# An antibody Fv on the strands of a cupin

The starting design is an antibody Fv that lies across exposed strands and adjoining loops of its target, a cupin from Planctomycetota.

Target: MTISLVEFEPHATVEPHSHPHEQMGILLTGNLTFVIAGESHPVHAGGMWRIPGGVEHSAIAGSEAVQAIDIFHPVRADYQ

Starting design: VH: QITLKESGPTLVKPTQTLTLTCTFSGFSLSADGLFISWIRQPPGKALEWLASISHNNLKVYNPSLKSRLTVTKDTSKNQVVLTMTNMDPVDTATYYCARLVRSPFDYWGQGTLVTVSS VL: DIQMTQSPSSLSTSVGDRVTITCRASQDIDDDLAWYQQKPGKAPKLLIYDADTLQSGVASRFSGSGSGTDFTFTISSLQPEDVATYFCQQSYDFNFTFGQGTKLEIK

The two are predicted to dock like this:
Amino acid sequence: MTISLVEFEPHATVEPHSHPHEQMGILLTGNLTFVIAGESHPVHAGGMWRIPGGVEHSAIAGSEAVQAIDIFHPVRADYQ
Amino acid sequence: QITLKESGPTLVKPTQTLTLTCTFSGFSLSADGLFISWIRQPPGKALEWLASISHNNLKVYNPSLKSRLTVTKDTSKNQVVLTMTNMDPVDTATYYCARLVRSPFDYWGQGTLVTVSS
Amino acid sequence: DIQMTQSPSSLSTSVGDRVTITCRASQDIDDDLAWYQQKPGKAPKLLIYDADTLQSGVASRFSGSGSGTDFTFTISSLQPEDVATYFCQQSYDFNFTFGQGTKLEIK
Repeated sequence: MTISLVEFEPHATVEPHSHPHEQMGILLTGNLTFVIAGESHPVHAGGMWRIPGGVEHSAIAGSEAVQAIDIFHPVRADYQ
Repeated sequence: QITLKESGPTLVKPTQTLTLTCTFSGFSLSADGLFISWIRQPPGKALEWLASISHNNLKVYNPSLKSRLTVTKDTSKNQVVLTMTNMDPVDTATYYCARLVRSPFDYWGQGTLVTVSS
Repeated sequence: DIQMTQSPSSLSTSVGDRVTITCRASQDIDDDLAWYQQKPGKAPKLLIYDADTLQSGVASRFSGSGSGTDFTFTISSLQPEDVATYFCQQSYDFNFTFGQGTKLEIK
């Protein structure tokens, strides 16, 4: 299991990607929208998400800077 | 000077596929927070957002229309293309492309009226 | 979907009058609201974003206020060139929705 603090500038975008790891997290500050299969899934502070391994996703930060905790299972060796 | 211009057919028959092209100038689709978007307005009715696309190929669709919509881009030509399948007379509207920057649509094309009829 | 409801649907008033238009969201949208002006046969023009921030190049007689669910757009002194339809739009989520519009005319 890998846990990291992630920060985004306002309006930052994460290009569509996938990875084998299951991804979960909690939004600490700001607004974050996940995009899966072309549909938006907004998350607000205190909100949580789960993205199964292999699912393509992207993300859009809202008008405020984002802080979030990302959790990956199994461990992401490239983060160590 | 920032401009956007819609091009494509103005008359389509029911069940046909509509393809519209947005050609833009005065900026590049190259930064986070910047999307090219498609919005339509049926005569006398509210605007309806259809789709948006970013420089890194992030695509978002109106969920009520997602199965009928595809948005693509050609960065070398400063073009974004909307495809809408299975057109119906209720889809008669003016179709706009617009630039989305940090939430609002700050620049719009002049729009193109698309009529769907037998 | 977040629904945006404007009031009134139409308004007729005199040059120099103060104009007030309201927009109500079906849920809390913070201050993620924009106002547009649309003249017949033309594309919308952005006037105000983030509920109260005036777009560059827009006359200072236009203003906006509000947060949460209730928003107000104001023209402090109506000018002849302000005859148009005005729309609100939420950007709280990336499923943008617009109000039905308020048609503004001069008596």

Numbering is sequential along each chain, with no antibody scheme. Binder residues carry VH or VL; all others belong to the target.

At the centre, VH L58 rests on T13, V35, S58 and I60, with VH F35 and VL F94 also covering I60. VH D32 and VH N56 hydrogen-bond to T13, VH K66 forms a salt bridge with E39, and VL CDR3 reaches P42 and H44.

All structures and effects here are predictions from a model, untested by experiment. Each step makes two swaps in the running best, initially the starting design, and only an improvement is carried forward.

## VH CDR2 and the CDR3 loops

The first step, VH L58->M with VH V60->S, is predicted to be very harmful. Both original side chains cover V35, and the leucine spans three more residues. No reliable pose emerges, so damage to this largely nonpolar patch is only an inference.

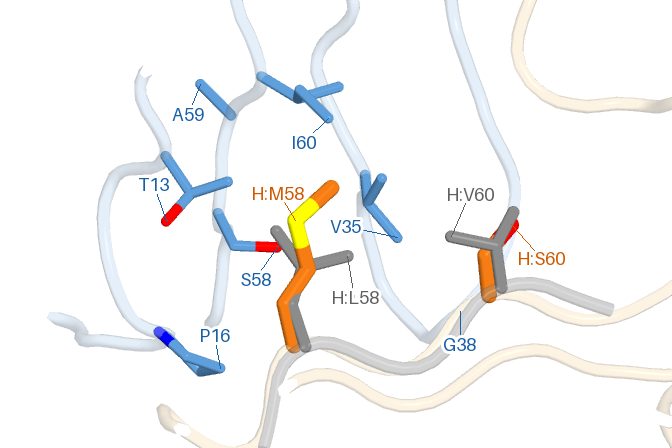
VH L58->M and VH V60->S near target T13, V35 and I60, with old side chains gray, new ones orange and target residues blue. In every panel, a dashed line is a polar contact in that particular model; the text counts only contacts that most of the models share.

With VH N56->M and VL D93->Y, the Fv is expected to be a weaker binder. Methionine still lies against E15 but cannot make asparagine's hydrogen bond to T13, and VH D32 loses contacts nearby. Tyrosine adds V43 and a bond to the H44 backbone, apparently without compensating.

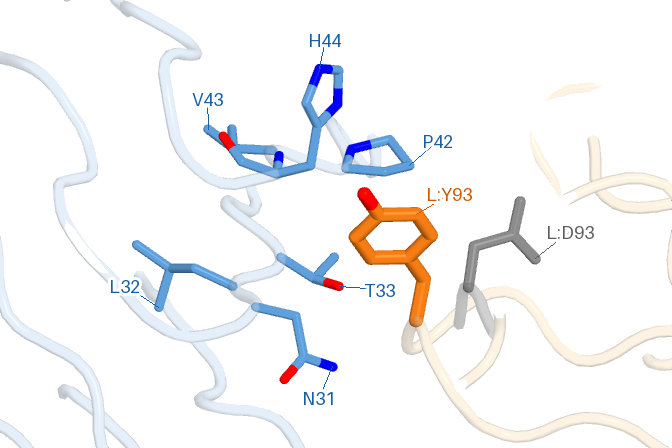
VL D93->Y beside target P42, V43 and H44.

Pairing VH R102->L with VL F94->N is predicted to be very harmful. Arginine originally lies against H11 and phenylalanine against I60. A small amide should cover isoleucine poorly, but the variant cannot be placed confidently, and either swap may be responsible.

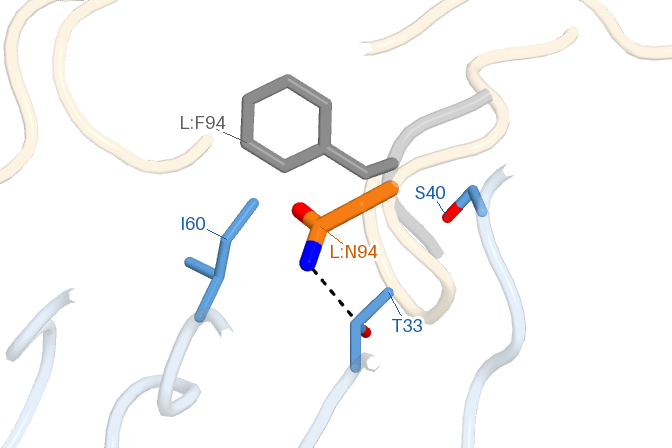
VL F94->N with target T33, S40 and I60.

VH L58->G plus VH S103->G is expected to give a much weaker binder. The serine only grazes H11, whereas the leucine fills the centre, making its removal the likelier cause. There is no dependable pose to confirm this.

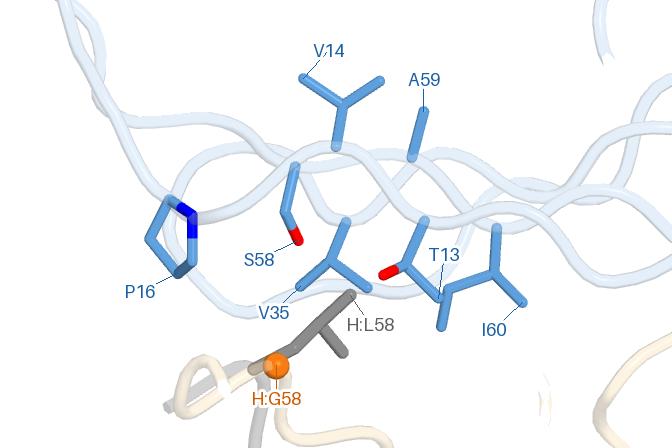
VH L58->G over target T13, V35, S58 and I60.

Together, VH K59->I and VH V101->D are predicted to be helpful, and both enter the running best. Isoleucine, like lysine, only brushes V35 and G38, while neither residue at VH 101 holds a steady contact. VH G33 even loses its backbone bond to H11, so the contacts do not explain the gain.

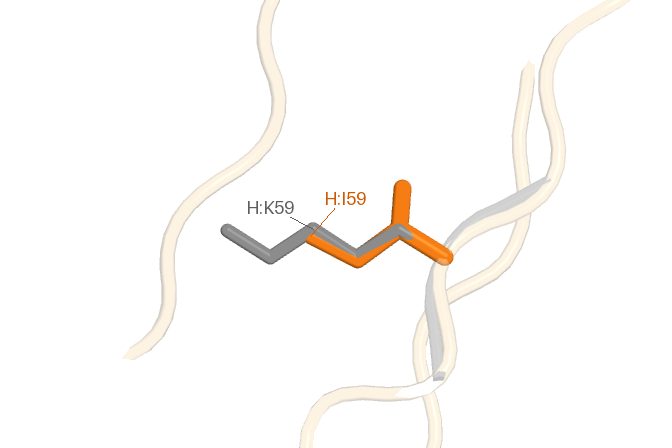
VH K59->I, with no target residue near enough to draw.

## Around H44 and the central strands

VH N57->S with VL Y92->F is predicted to be harmless, leaving the running best unchanged. Serine skims P16 as asparagine does. Phenylalanine stays against H44 without tyrosine's hydrogen bond, suggesting that the hydroxyl is dispensable.

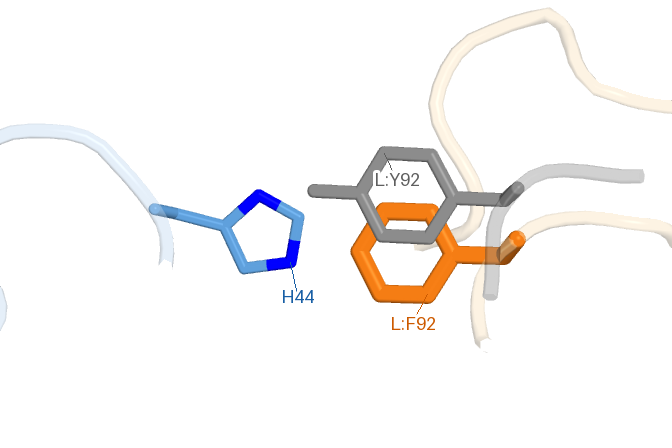
VL Y92->F beside target H44.

The variant carrying VH Y61->R and VL Y92->N is expected to be a weaker binder. Arginine bonds to the G38 backbone but lacks tyrosine's packing there, and asparagine hardly reaches H44. VH L58 and VH V60 also slip off V35, so reduced surface coverage is a plausible cause.

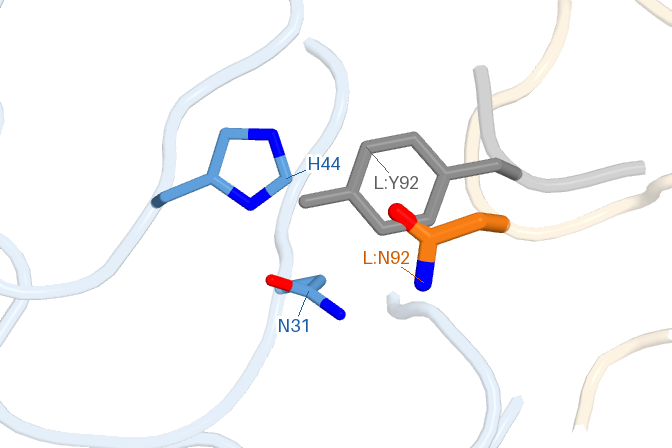
VL Y92->N near target N31 and H44.

Combining VH D32->E with VH I59->G is predicted to be very harmful. Glutamate retains both hydrogen bonds to T13, though not the packing. Glycine, like isoleucine, makes little contact, but may loosen the backbone next to VH L58. The modest contact changes leave so large a drop unexplained.

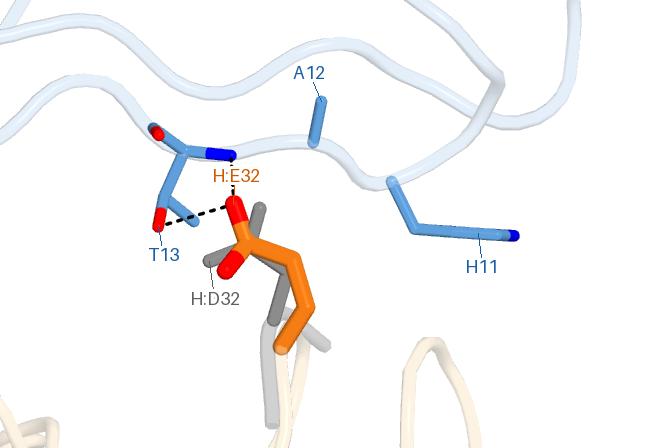
VH D32->E alongside target H11, A12 and T13.

VH L58->F and VL N95->H are expected to make a weaker binder. Phenylalanine trades T13 for A59, and VH D32 loses contacts with A12 and T13. Histidine gains a bond to S40 and packing against P42. Those additions may not offset a ring that fits the centre less well than leucine.

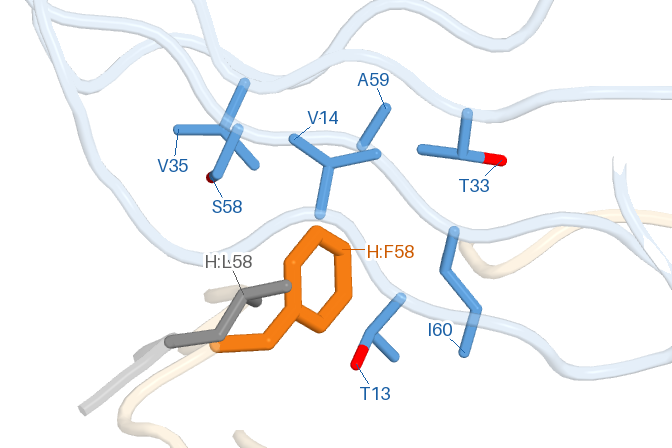
VH L58->F among target T13, V35, A59 and I60.

The step to VH V60->S and VL D93->Y is predicted to be harmful. Serine exchanges nonpolar contact with V35 for a hydrogen bond to S40, and tyrosine extends from P42 to V43. Uncovering V35 may be costly, as may the loss of VH N56's bond to T13.

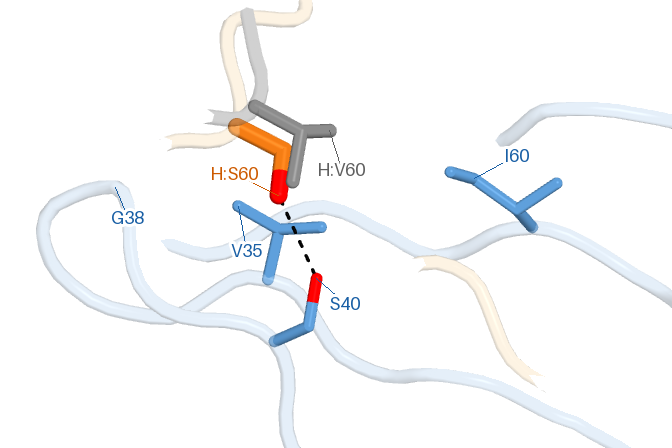
VH V60->S near target V35 and S40.

With VH S54->N and VL Y92->L, the Fv is expected to be a stronger binder and becomes the running best. Asparagine just reaches T13, where serine has no steady contact, and leucine covers H44 without a hydrogen bond. VH N56 switches its bond from T13 to E15, while VH L58 gains P16 and VH K66 gains G38. The benefit may come from this resettling.

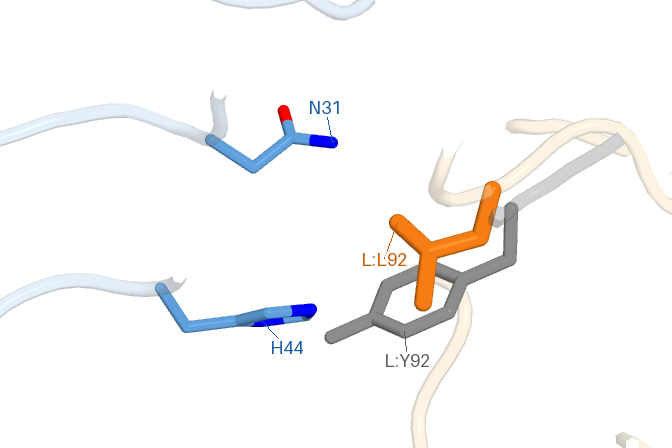
VL Y92->L next to target N31 and H44.

## The rim near E15, G38 and E64

VH N56->D plus VL D31->E is predicted to be harmless, and the running best stands. Aspartate stays against E15 but loses the hydrogen bond, while glutamate approaches E64. Both bring like charges together, which solvent exposure may make tolerable.

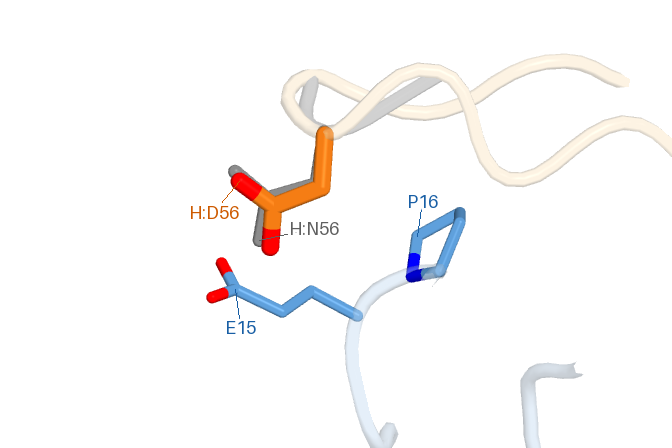
VH N56->D beside target E15 and P16.

Introducing VH G33->H and VL D32->K is predicted to be harmful. Histidine only grazes H11, as glycine does, and lysine preserves the bond to S63. Elsewhere, packing on V35 returns, but bonds from VH N56 to E15 and VL D93 to N31 disappear, perhaps reflecting a less favourable seating.

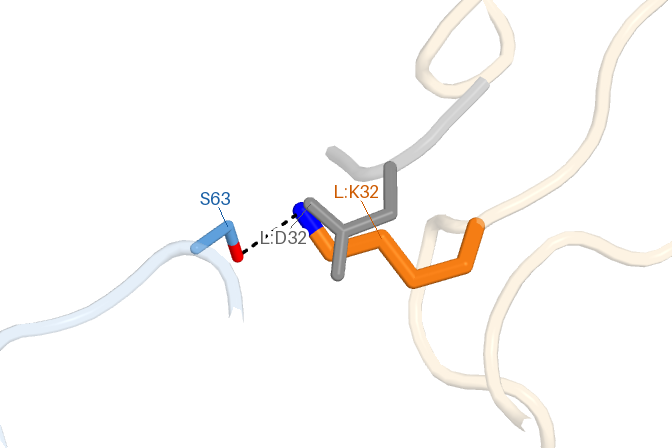
VL D32->K with target S63.

VH F35->Q with VH N56->H is expected to yield a much weaker binder. Histidine preserves the E15 contacts. Glutamine gives up phenylalanine's light touch on T13, and VH D32 loses its hold there too. The aromatic ring may support the surrounding loops, though this step does not isolate it.

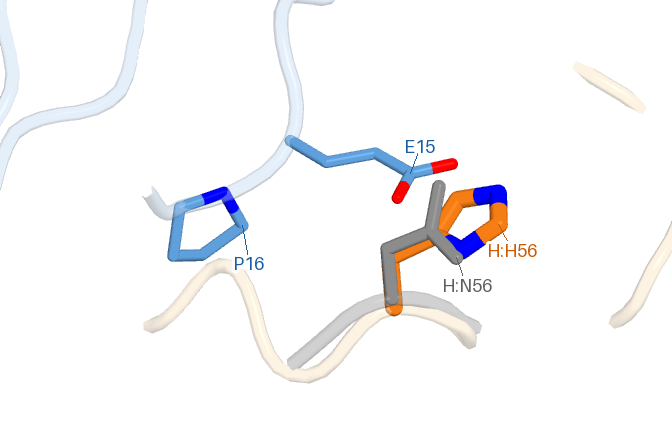
VH N56->H near target E15 and P16.

The pair VH G33->D and VH V60->L is predicted to be harmful. Both positions make only glancing contacts before and after. VH L58 loses I60 and VL D93 loses its backbone bond with T33, suggesting an indirect shift that new packing by VH F35 and VL F94 does not repay.

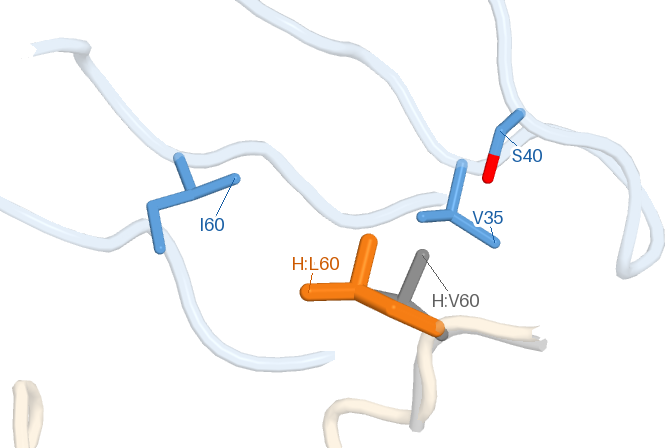
VH V60->L facing target V35, S40 and I60.

An Fv with VH Y61->R and VL D30->S is expected to be a much weaker binder. Arginine adds a bond to the G38 backbone, and serine replaces a like-charge approach to E64 with a hydrogen bond. Both look attractive locally, but VL D93 loses its bonds to N31 and T33, which may matter more.

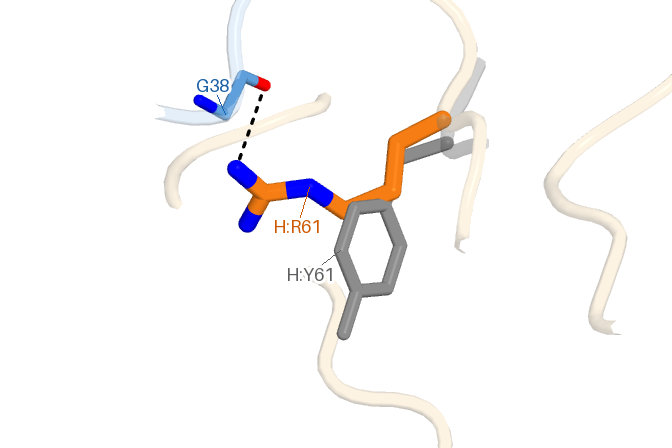
VH Y61->R beside target G38.

## The edges at H11 and S63

VH S103->Y with VL D32->L is predicted to be harmful. Serine's faint contact with H11 gives way to no steady contact, and leucine cannot reproduce aspartate's hydrogen bond to S63. Bonds to E15, N31 and T33 also vanish, so lost polar pairing is a likely contributor.

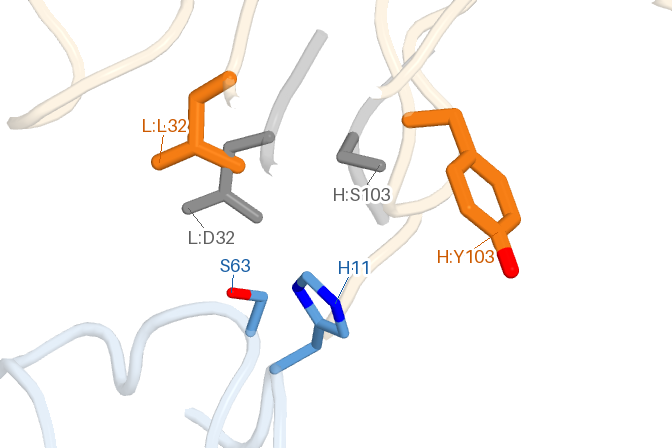
VH S103->Y and VL D32->L with target H11 and S63.

Combining VH G33->H with VH P104->H is predicted to be helpful, and both join the running best. VH 33 still only brushes H11, and VH 104 has no steady contact either way. VH D32 loses its T13 bond and VL L92 its H44 packing, so contacts do not explain the gain. Since VH G33->H also appears in a harmful pair, its partner swap evidently matters.

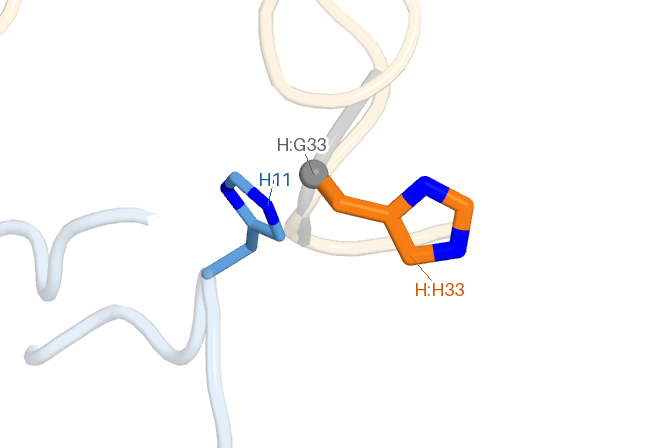
VH G33->H near target H11.

## The whole interface

The overall best carries VH G33->H, VH S54->N, VH K59->I, VH V101->D, VH P104->H and VL Y92->L. It is expected to be a much stronger binder than the start.

Final design: VH: QITLKESGPTLVKPTQTLTLTCTFSGFSLSADHLFISWIRQPPGKALEWLASINHNNLIVYNPSLKSRLTVTKDTSKNQVVLTMTNMDPVDTATYYCARLDRSHFDYWGQGTLVTVSS VL: DIQMTQSPSSLSTSVGDRVTITCRASQDIDDDLAWYQQKPGKAPKLLIYDADTLQSGVASRFSGSGSGTDFTFTISSLQPEDVATYFCQQSLDFNFTFGQGTKLEIK

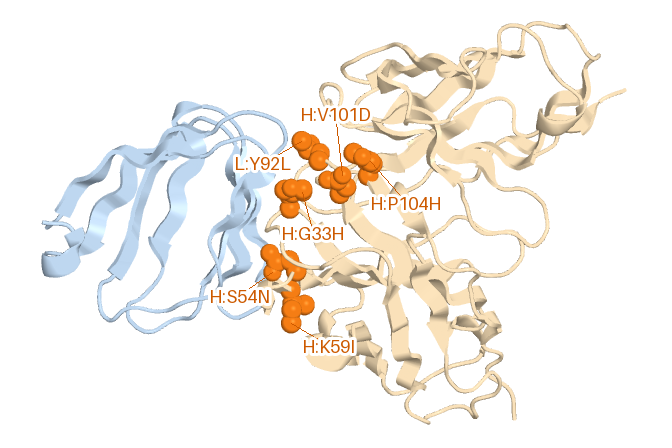
The final complex, with the target pale blue, the binder pale orange and side chains that differ from the start as orange spheres.

The predictions favor a nonpolar centre: leucine at VH 58 over T13, P16, S58 and I60, with phenylalanine at VL 94 also on I60. Around it, VH D32 meets T13, VH R102 meets H11, and a positive VH K66 pairs with E39. Short polar side chains supply hydrogen bonds, from VH N56 to E15, VL D32 to S63, and VL D93 to N31, T33 and H44. At VL 92, a nonpolar side chain suffices.

Because swaps come in pairs, individual blame is tentative. Still, the predictions favor keeping VH L58, VH V60 and the rings at VH 35 and VL 94, and avoiding glycine at VH 59, arginine at VH 61, tyrosine at VL 93, and lysine or leucine at VL 32. Extra contacts alone are a poor guide: the favored designs keep the central side chains and vary the positions around them.